The target was the lipoyl-binding domain-containing protein from Candidatus Acetothermia bacterium.

Target sequence: MSEENDKYLHLPDLGEVDEVTIVEWLKGEGESFAVGDDLVEVETEKTTFIVDAPAAGRIERILRRAGEKACTGDRLAELTSQL

Starting antibody Fv, numbered sequentially along each chain: VH: EVQLVESGGGLVQPGGSLRLSCAASGYNILFQGVNWVRQAPGKGLEWVGRILPYAGYIQYSGKFKGRFTISADTSKNTAYLQMNSLRAEDTAVYYCARFYSSSPGSTSVWGQGTLVTVSS VL: DIQMTQSPSSLSASVGDRVTITCRSSQSLLTSDGNNLLEWYQQKPGKAPKLLIYKASNLASGVPSRFSGSGSGTDFTLTISSLQPEDFATYYCFQRLSYPLTFGQGTKVEIK

Co-folded model of the target and the binder:
Amino acid sequence: MSEENDKYLHLPDLGEVDEVTIVEWLKGEGESFAVGDDLVEVETEKTTFIVDAPAAGRIERILRRAGEKACTGDRLAELTSQL
Amino acid sequence: EVQLVESGGGLVQPGGSLRLSCAASGYNILFQGVNWVRQAPGKGLEWVGRILPYAGYIQYSGKFKGRFTISADTSKNTAYLQMNSLRAEDTAVYYCARFYSSSPGSTSVWGQGTLVTVSS
Amino acid sequence: DIQMTQSPSSLSASVGDRVTITCRSSQSLLTSDGNNLLEWYQQKPGKAPKLLIYKASNLASGVPSRFSGSGSGTDFTLTISSLQPEDFATYYCFQRLSYPLTFGQGTKVEIK
Repeated sequence: MSEENDKYLHLPDLGEVDEVTIVEWLKGEGESFAVGDDLVEVETEKTTFIVDAPAAGRIERILRRAGEKACTGDRLAELTSQL
Repeated sequence: EVQLVESGGGLVQPGGSLRLSCAASGYNILFQGVNWVRQAPGKGLEWVGRILPYAGYIQYSGKFKGRFTISADTSKNTAYLQMNSLRAEDTAVYYCARFYSSSPGSTSVWGQGTLVTVSS
Repeated sequence: DIQMTQSPSSLSASVGDRVTITCRSSQSLLTSDGNNLLEWYQQKPGKAPKLLIYKASNLASGVPSRFSGSGSGTDFTLTISSLQPEDFATYYCFQRLSYPLTFGQGTKVEIK
């Protein structure tokens, strides 16, 4: 896992869909999370997905807020492994 | 409703191999991963590993010394546990699970378990 | 690795008794935002585990109010205020802060 992936939550590759809308953050800035906690709900034209945490951490800063759009690979949030 | 169903357990001789399956429904394992947990008869719960496919992320308990491999086929929404070089101490019920996720109304979801017996 | 140690390993109690189970982690589970990231699970024979308590003290949905959790940092307690016959089970504490994810060794509760 790269240092970039440890530092940021990125929008994953969704295959045929390259753009989503952020529906809701399930963790706020400054909030800690454990392995597998739900972080953010995103929406495509057809459905929504919840993206969970690969490792424990804390939301340092939200970079794409609810209602904003994001493309594959965009940084959605700044994370820290310091709990 | 989120559900997980394990399959593939059975009798196998020491040194053998077995692949377990965990079929998920009600959520997409690409984004919300799968854990494997085992429990030997009369013993406690033991985490085996976790896969989170979107991040390319797989983690294992070091106890298995590279004998177990976790994979997923996201098109089938199914995770796998490949167990090689099996030993008698690997005899256990194997569960797949999605743990509490801190979302409103969240709880843990476990399959029914599948029994693996490693015996001469 | 974070080791989780439960005490006692087993106990026998009567219906109506107050039961207390402890869990000690080898590292603090308290986060800078004030949460203790410790879970308690119940497992009955032949069944998958069921979540009872999350964040050390929060009762999971559908769990009877006789269950409660307390503690902070490295020392945690699960309490059953009035033991019922259906509470025959083994109880596990669990951490999801760092890999490998770890359970306590379990505490078996038997009714006399």

All structures and binding outcomes here came from computation, and none was measured.

## Trial 1: light Y99L

Light Tyr99 in CDR-L3 lay against the target's Val35 and Ala55 and hydrogen-bonded to the Pro54 backbone. Predicted affinity for the Y99L variant fell sharply, and the starting sequence remained the working design. Leucine reached only Val35, which suggested that it could not cover this small nonpolar patch as a flat ring did.

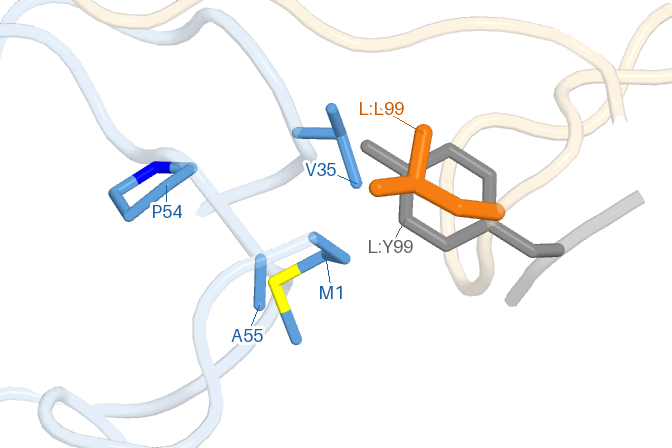
Light Y99L near target Val35, Pro54 and Ala55, with the old side chain gray, the new one orange and target residues blue. Dashes in these pictures mark polar contacts in a single prediction; the text counts only contacts that most of the models share.

## Trial 2: heavy N28T

Heavy Asn28 in CDR-H1 rested on the target's Phe49. On this prediction, N28T made binding no different, and it was not kept. Threonine touched Phe49 too, so the contact apparently did not depend on the amide.

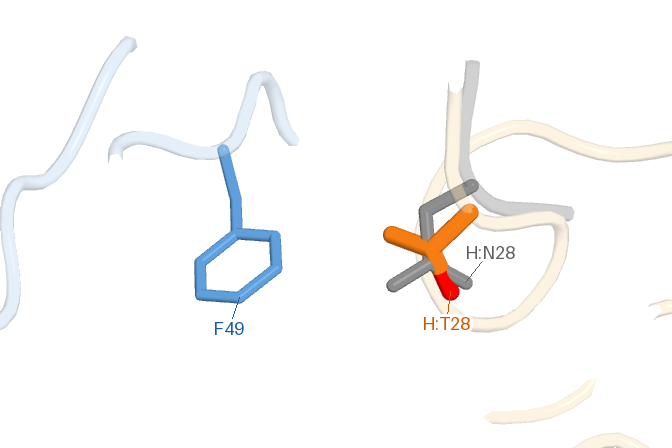
Heavy N28T beside target Phe49.

## Trial 3: heavy S101K

Heavy Ser101 in CDR-H3 sat against the target's Asp37 and Asp38, hydrogen-bonding to Asp38 through both side chain and backbone. With S101K, predicted affinity diminished versus the working design, so serine stayed. Lysine formed salt bridges with target Asp38 and Asp52 and bonded to the Gly36 backbone, but left Asp37. The new charge pairs may not have repaid the cost of confining a long, charged side chain where a small hydroxyl had fitted.

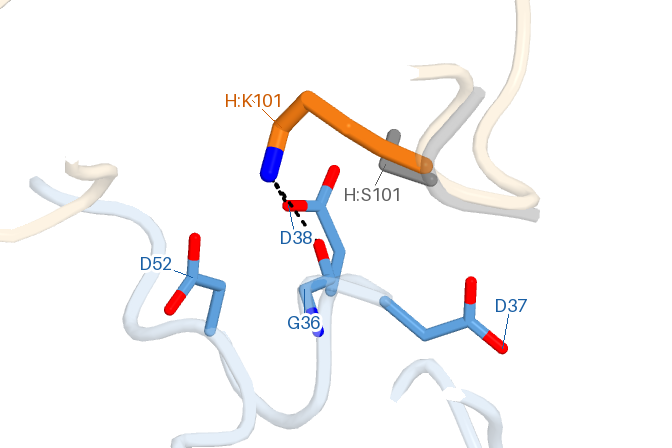
Heavy S101K among target Gly36, Asp37, Asp38 and Asp52.

## Trial 4: heavy F31I

Heavy Phe31 in CDR-H1 covered the target's Pro12, Leu14, Phe49 and Val51 and made a backbone hydrogen bond with Asp52. The F31I mutant looked like a step backward in the prediction and was dropped. Isoleucine kept that bond and touched Pro12, Phe49 and Ile50, but lost Leu14 and Val51. Heavy Gly33, Arg50 and Leu52 also lost contacts with target Asp52. The branched shape may have sat awkwardly against this strand, even though it was hydrophobic.

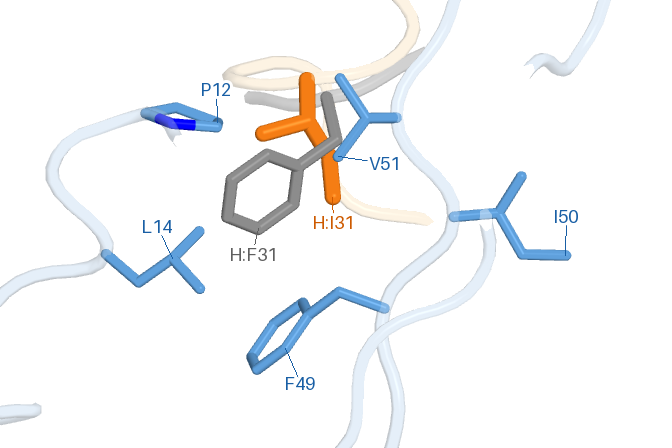
Heavy F31I against target Pro12, Leu14, Phe49, Ile50 and Val51.

## Trial 5: light L37F

Light Leu37 in CDR-L1 touched only the target's Ala34. Predicted affinity for the L37F variant went up, and it became the working design. Phenylalanine spread across target Ser32, Phe33 and Ala34, and light Asn35 gained a hydrogen bond to target Ser32. The broader ring probably filled space that leucine had left open. The same Asp52 contacts disappeared as in trial 4, so their loss alone was unlikely to explain that earlier result.

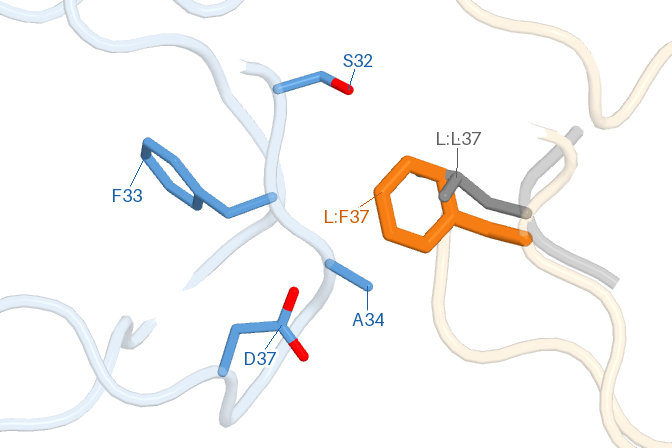
Light L37F beside target Ser32, Phe33 and Ala34.

## Trial 6: light D33I

Light Asp33 in CDR-L1 lay against the target's Glu31 and Ser32, hydrogen-bonding to both the backbone and side chain of that serine. On this prediction, D33I made binding far weaker, and it was discarded. No reliable pose emerged, so the new contacts were unknown. Removing the carboxylate may have undone an anchor for the loop.

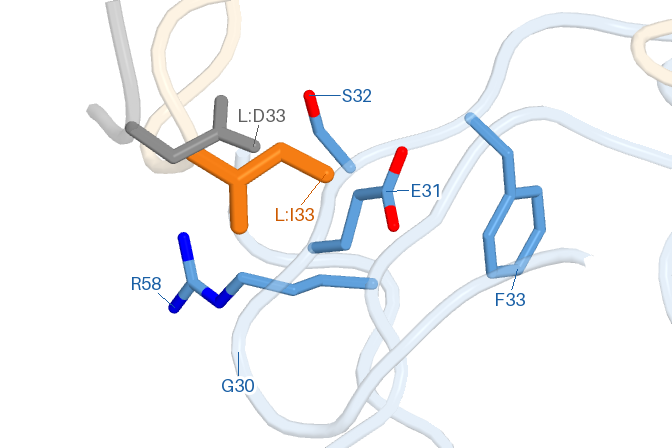
Light D33I laid onto the earlier design's pose, near target Glu31, Ser32 and Arg58.

## Trial 7: heavy S102G

In the working design, heavy Ser102 in CDR-H3 hydrogen-bonded to the target's Asp38 through its backbone and side chain. With S102G, predicted affinity was retained, and the working design stayed as it was. Glycine bonded to target Lys27 through its backbone, while heavy Ser101 regained a backbone bond with Asp38. The loop seemed able to rearrange and compensate for the missing hydroxyl.

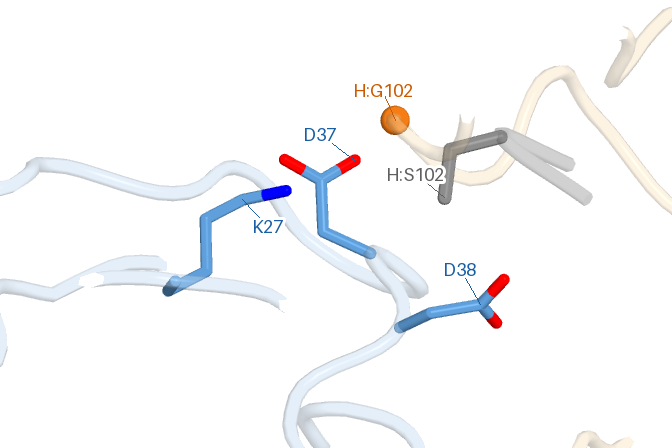
Heavy S102G near target Lys27, Asp37 and Asp38.

## Trial 8: light Y99F

Light Tyr99 still contacted the target's Val35 and Ala55, with its hydroxyl bonded to the Pro54 backbone. The Y99F mutant looked like a wash in the prediction and was not adopted. Phenylalanine lost the hydrogen bond but held both nonpolar contacts. Set beside Y99L, this pointed to the aromatic ring as the important feature and the hydroxyl as dispensable.

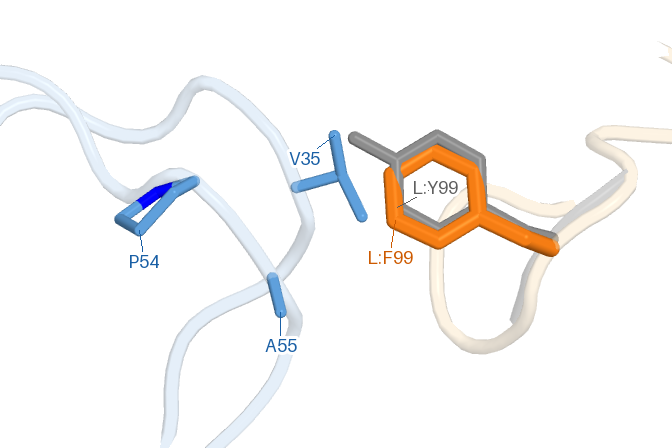
Light Y99F with target Val35, Pro54 and Ala55.

## Trial 9: heavy S101D

Heavy Ser101 hydrogen-bonded to the target's Asp38 in the working design. Predicted affinity for the S101D variant dropped steeply, and the change was rejected. The complex could not be modelled with confidence, but repulsion from target Asp37 and Asp38 was a plausible cause. Since lysine had also fared poorly, the site appeared to suit a small neutral residue better than either charge.

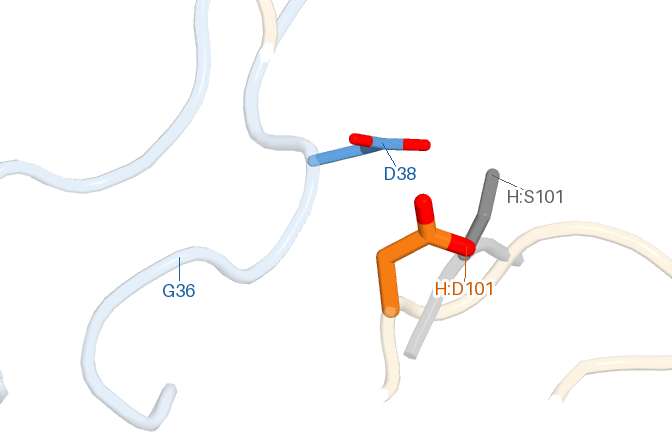
Heavy S101D near target Gly36 and Asp38.

## Trial 10: light L101F

Light Leu101 in CDR-L3 touched the target's Val35. On this prediction, L101F made binding weaker, so leucine stayed. The ring found no partner beyond Val35. Elsewhere, heavy Phe31 lost its contact with target Val51 and its backbone bond with Asp52, although heavy Gly33 and Arg50 regained Asp52. Extra bulk near the junction of the two chains may have shifted how the heavy chain sat.

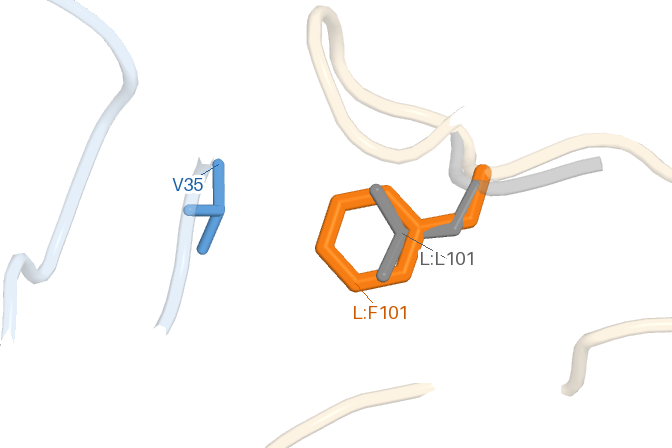
Light L101F beside target Val35.

## Trial 11: heavy Y57S

Heavy Tyr57 in CDR-H2 leaned on the target's Pro54. With Y57S, predicted affinity improved over the working design, and the change was carried forward alongside light L37F. Serine only grazed Pro54, but in CDR-H3, heavy Ser101 and Ser102 regained contacts with target Asp37, and Ser101 its backbone bond with Asp38. Removing the ring may have let the antibody settle closer to that acidic loop, as the local contacts did not explain the gain.

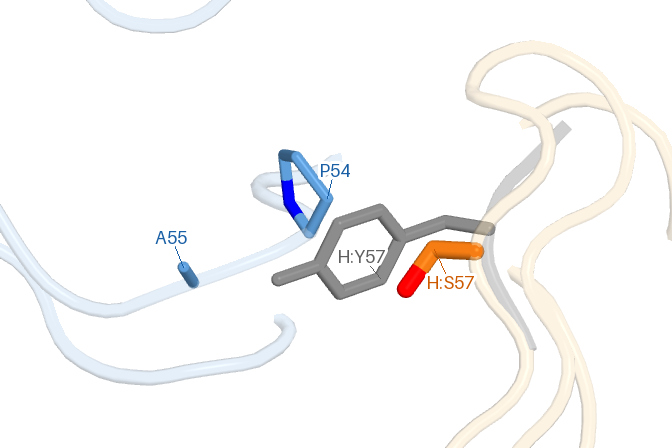
Heavy Y57S near target Pro54 and Ala55.

## Trial 12: heavy A55M

Heavy Ala55 in CDR-H2 also rested on the target's Pro54. The A55M mutant came out as a predicted step backward and was set aside. Methionine touched only the same proline, while heavy Gly33, Arg50 and Leu52 recovered their contacts with target Asp52. Those gains left the decline unexplained, though, as with position 57, the smaller residue did better beside Pro54.

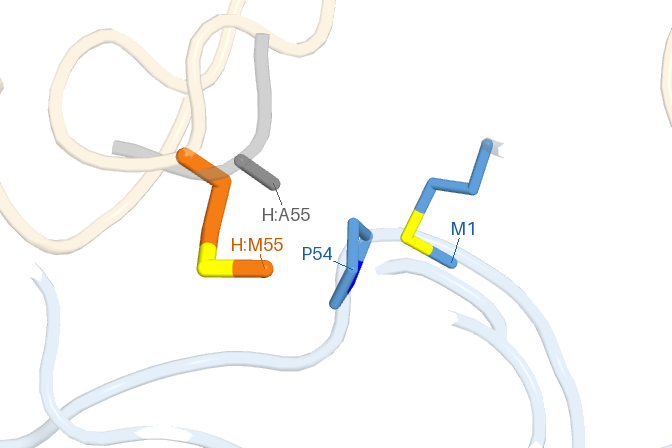
Heavy A55M near target Met1 and Pro54.

## Trial 13: light K55D

Light Lys55 in CDR-L2 sat near the target's Lys27, placing two positive charges close together. Predicted affinity for the K55D variant stayed about the same, and lysine was kept. Aspartate made no lasting contact with the target. The two lysines were probably flexible and exposed enough that there had been little repulsion to relieve.

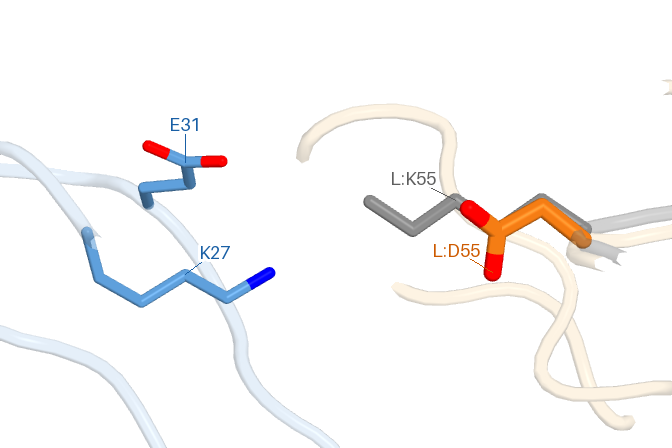
Light K55D with target Lys27 and Glu31.

## Trial 14: heavy F31S

Heavy Phe31 still spanned the target's Pro12, Leu14, Phe49 and Val51, with its backbone bonded to Asp52. On this prediction, F31S left binding much as it was, and it was not taken forward. Serine held Val51 and the Asp52 bond and added a hydrogen bond to the Ile50 backbone. Heavy Leu30 took over the contact with target Leu14, and light Lys55 paired with target Glu31. These substitutes may have offset the lost ring. Isoleucine, tried on an earlier design, could not offer that side-chain hydrogen bond and had lost Val51.

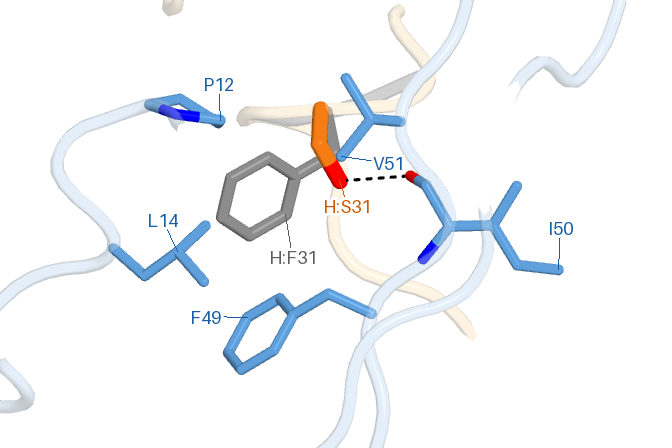
Heavy F31S against target Pro12, Leu14, Phe49, Ile50 and Val51.

## Trial 15: light S32I

Light Ser32 in CDR-L1 hydrogen-bonded to the backbone of the target's last residue, Leu83, through its own backbone and its hydroxyl. With S32I, predicted affinity held level with the working design, which was left unchanged. Isoleucine kept the backbone bond and lay against Leu83, apparently trading a polar contact for a nonpolar one of similar value.

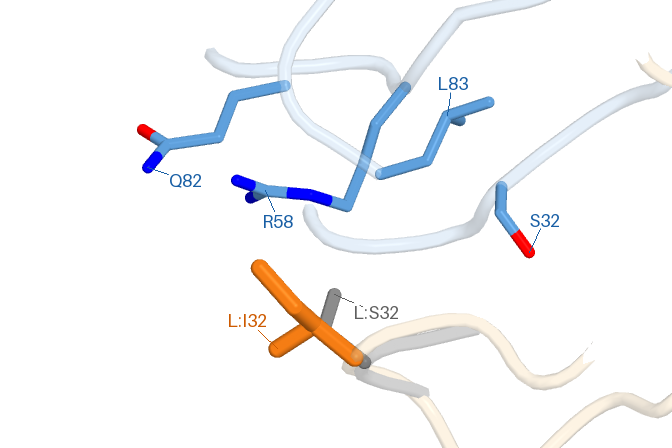
Light S32I near target Arg58, Gln82 and Leu83.

## Trial 16: light T31W

Light Thr31 in CDR-L1 was tucked against the target's Ser32 and Leu83. The T31W mutant looked like a setback in the prediction and was not kept. Tryptophan still touched target Ser32 and reached Ala56, Gly57 and Gln82, but left Leu83. Heavy Ser101 and Ser102 lost contacts with target Asp37 and Asp38 that had returned with Y57S. The large ring may have tilted the antibody away from the acidic loop.

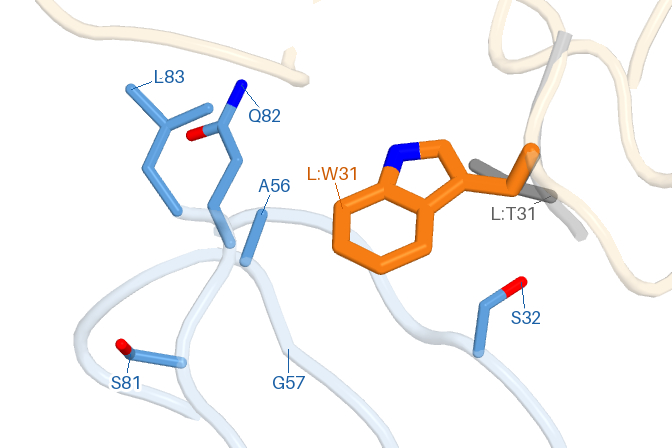
Light T31W among target Ser32, Ala56, Gly57, Gln82 and Leu83.

## Trial 17: light D33N

Light Asp33 still touched the target's Glu31 and hydrogen-bonded to the backbone and side chain of target Ser32. Predicted affinity for the D33N variant went down a long way, so aspartate stayed. As with isoleucine, there was no trustworthy pose to inspect. Asparagine nearly matches aspartate in size, which suggested that the carboxylate itself mattered, through its charge or its paired hydrogen-bond acceptors.

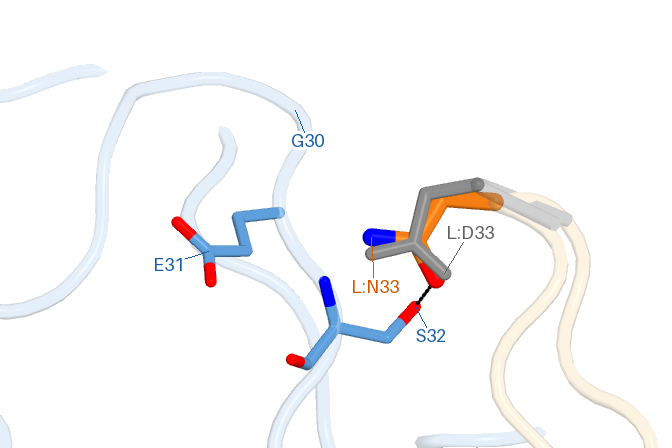
Light D33N near target Gly30, Glu31 and Ser32.

## Trial 18: light L97I

Light Leu97 in CDR-L3 contacted the target's Ala34. On this prediction, L97I made no real difference to binding, and it was not adopted. Isoleucine touched target Leu83 instead, as leucine had in the starting design. Either aliphatic shape seemed able to find a nonpolar partner here.

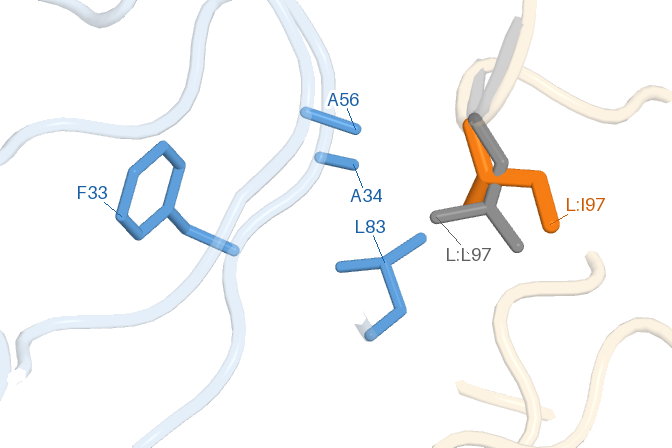
Light L97I among target Phe33, Ala34, Ala56 and Leu83.

## The resulting design

The best design carried light L37F and heavy Y57S. It was predicted to bind better than the start, and its interface was modelled with confidence.

Final sequence: VH: EVQLVESGGGLVQPGGSLRLSCAASGYNILFQGVNWVRQAPGKGLEWVGRILPYAGSIQYSGKFKGRFTISADTSKNTAYLQMNSLRAEDTAVYYCARFYSSSPGSTSVWGQGTLVTVSS VL: DIQMTQSPSSLSASVGDRVTITCRSSQSLLTSDGNNFLEWYQQKPGKAPKLLIYKASNLASGVPSRFSGSGSGTDFTLTISSLQPEDFATYYCFQRLSYPLTFGQGTKVEIK

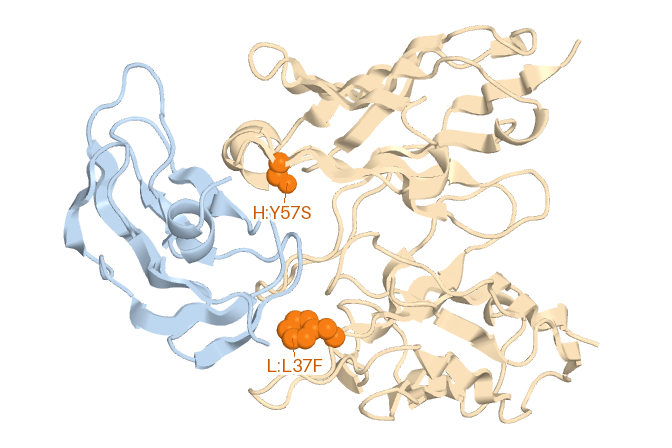
The whole final complex, with the target pale blue, the binder pale orange and the side chains that differ from the start as orange spheres.

## What the predictions favored

On the light chain, the predictions favored aspartate at 33 to hydrogen-bond with target Ser32, phenylalanine at 37 to cover target Ser32 through Ala34, and an aromatic ring at 99 beside target Val35. Light Arg96 bonded to the target's Val35 backbone and paired with Asp37, but was never varied, so its contribution remained untested.

On the heavy chain, they favored a small neutral hydrogen-bond donor, serine, at 101 against target Asp37 and Asp38, and small residues at 55 and 57 beside target Pro54. Heavy position 31 accepted either phenylalanine or serine, both of which kept contact with target Val51, but not isoleucine. Heavy 28 and 102 and light 32, 55 and 97 each tolerated the one change tried, without a predicted gain.

The changes to avoid most were removing the light Asp33 carboxylate, replacing the ring at light 99 with leucine, and placing an acid at heavy 101. Lysine at heavy 101 and added bulk at light 31, light 101 or heavy 55 also lowered predicted affinity. Extra contacts and salt bridges were no guarantee of improvement, and a larger side chain helped only at light 37, where it appeared to have room to fill.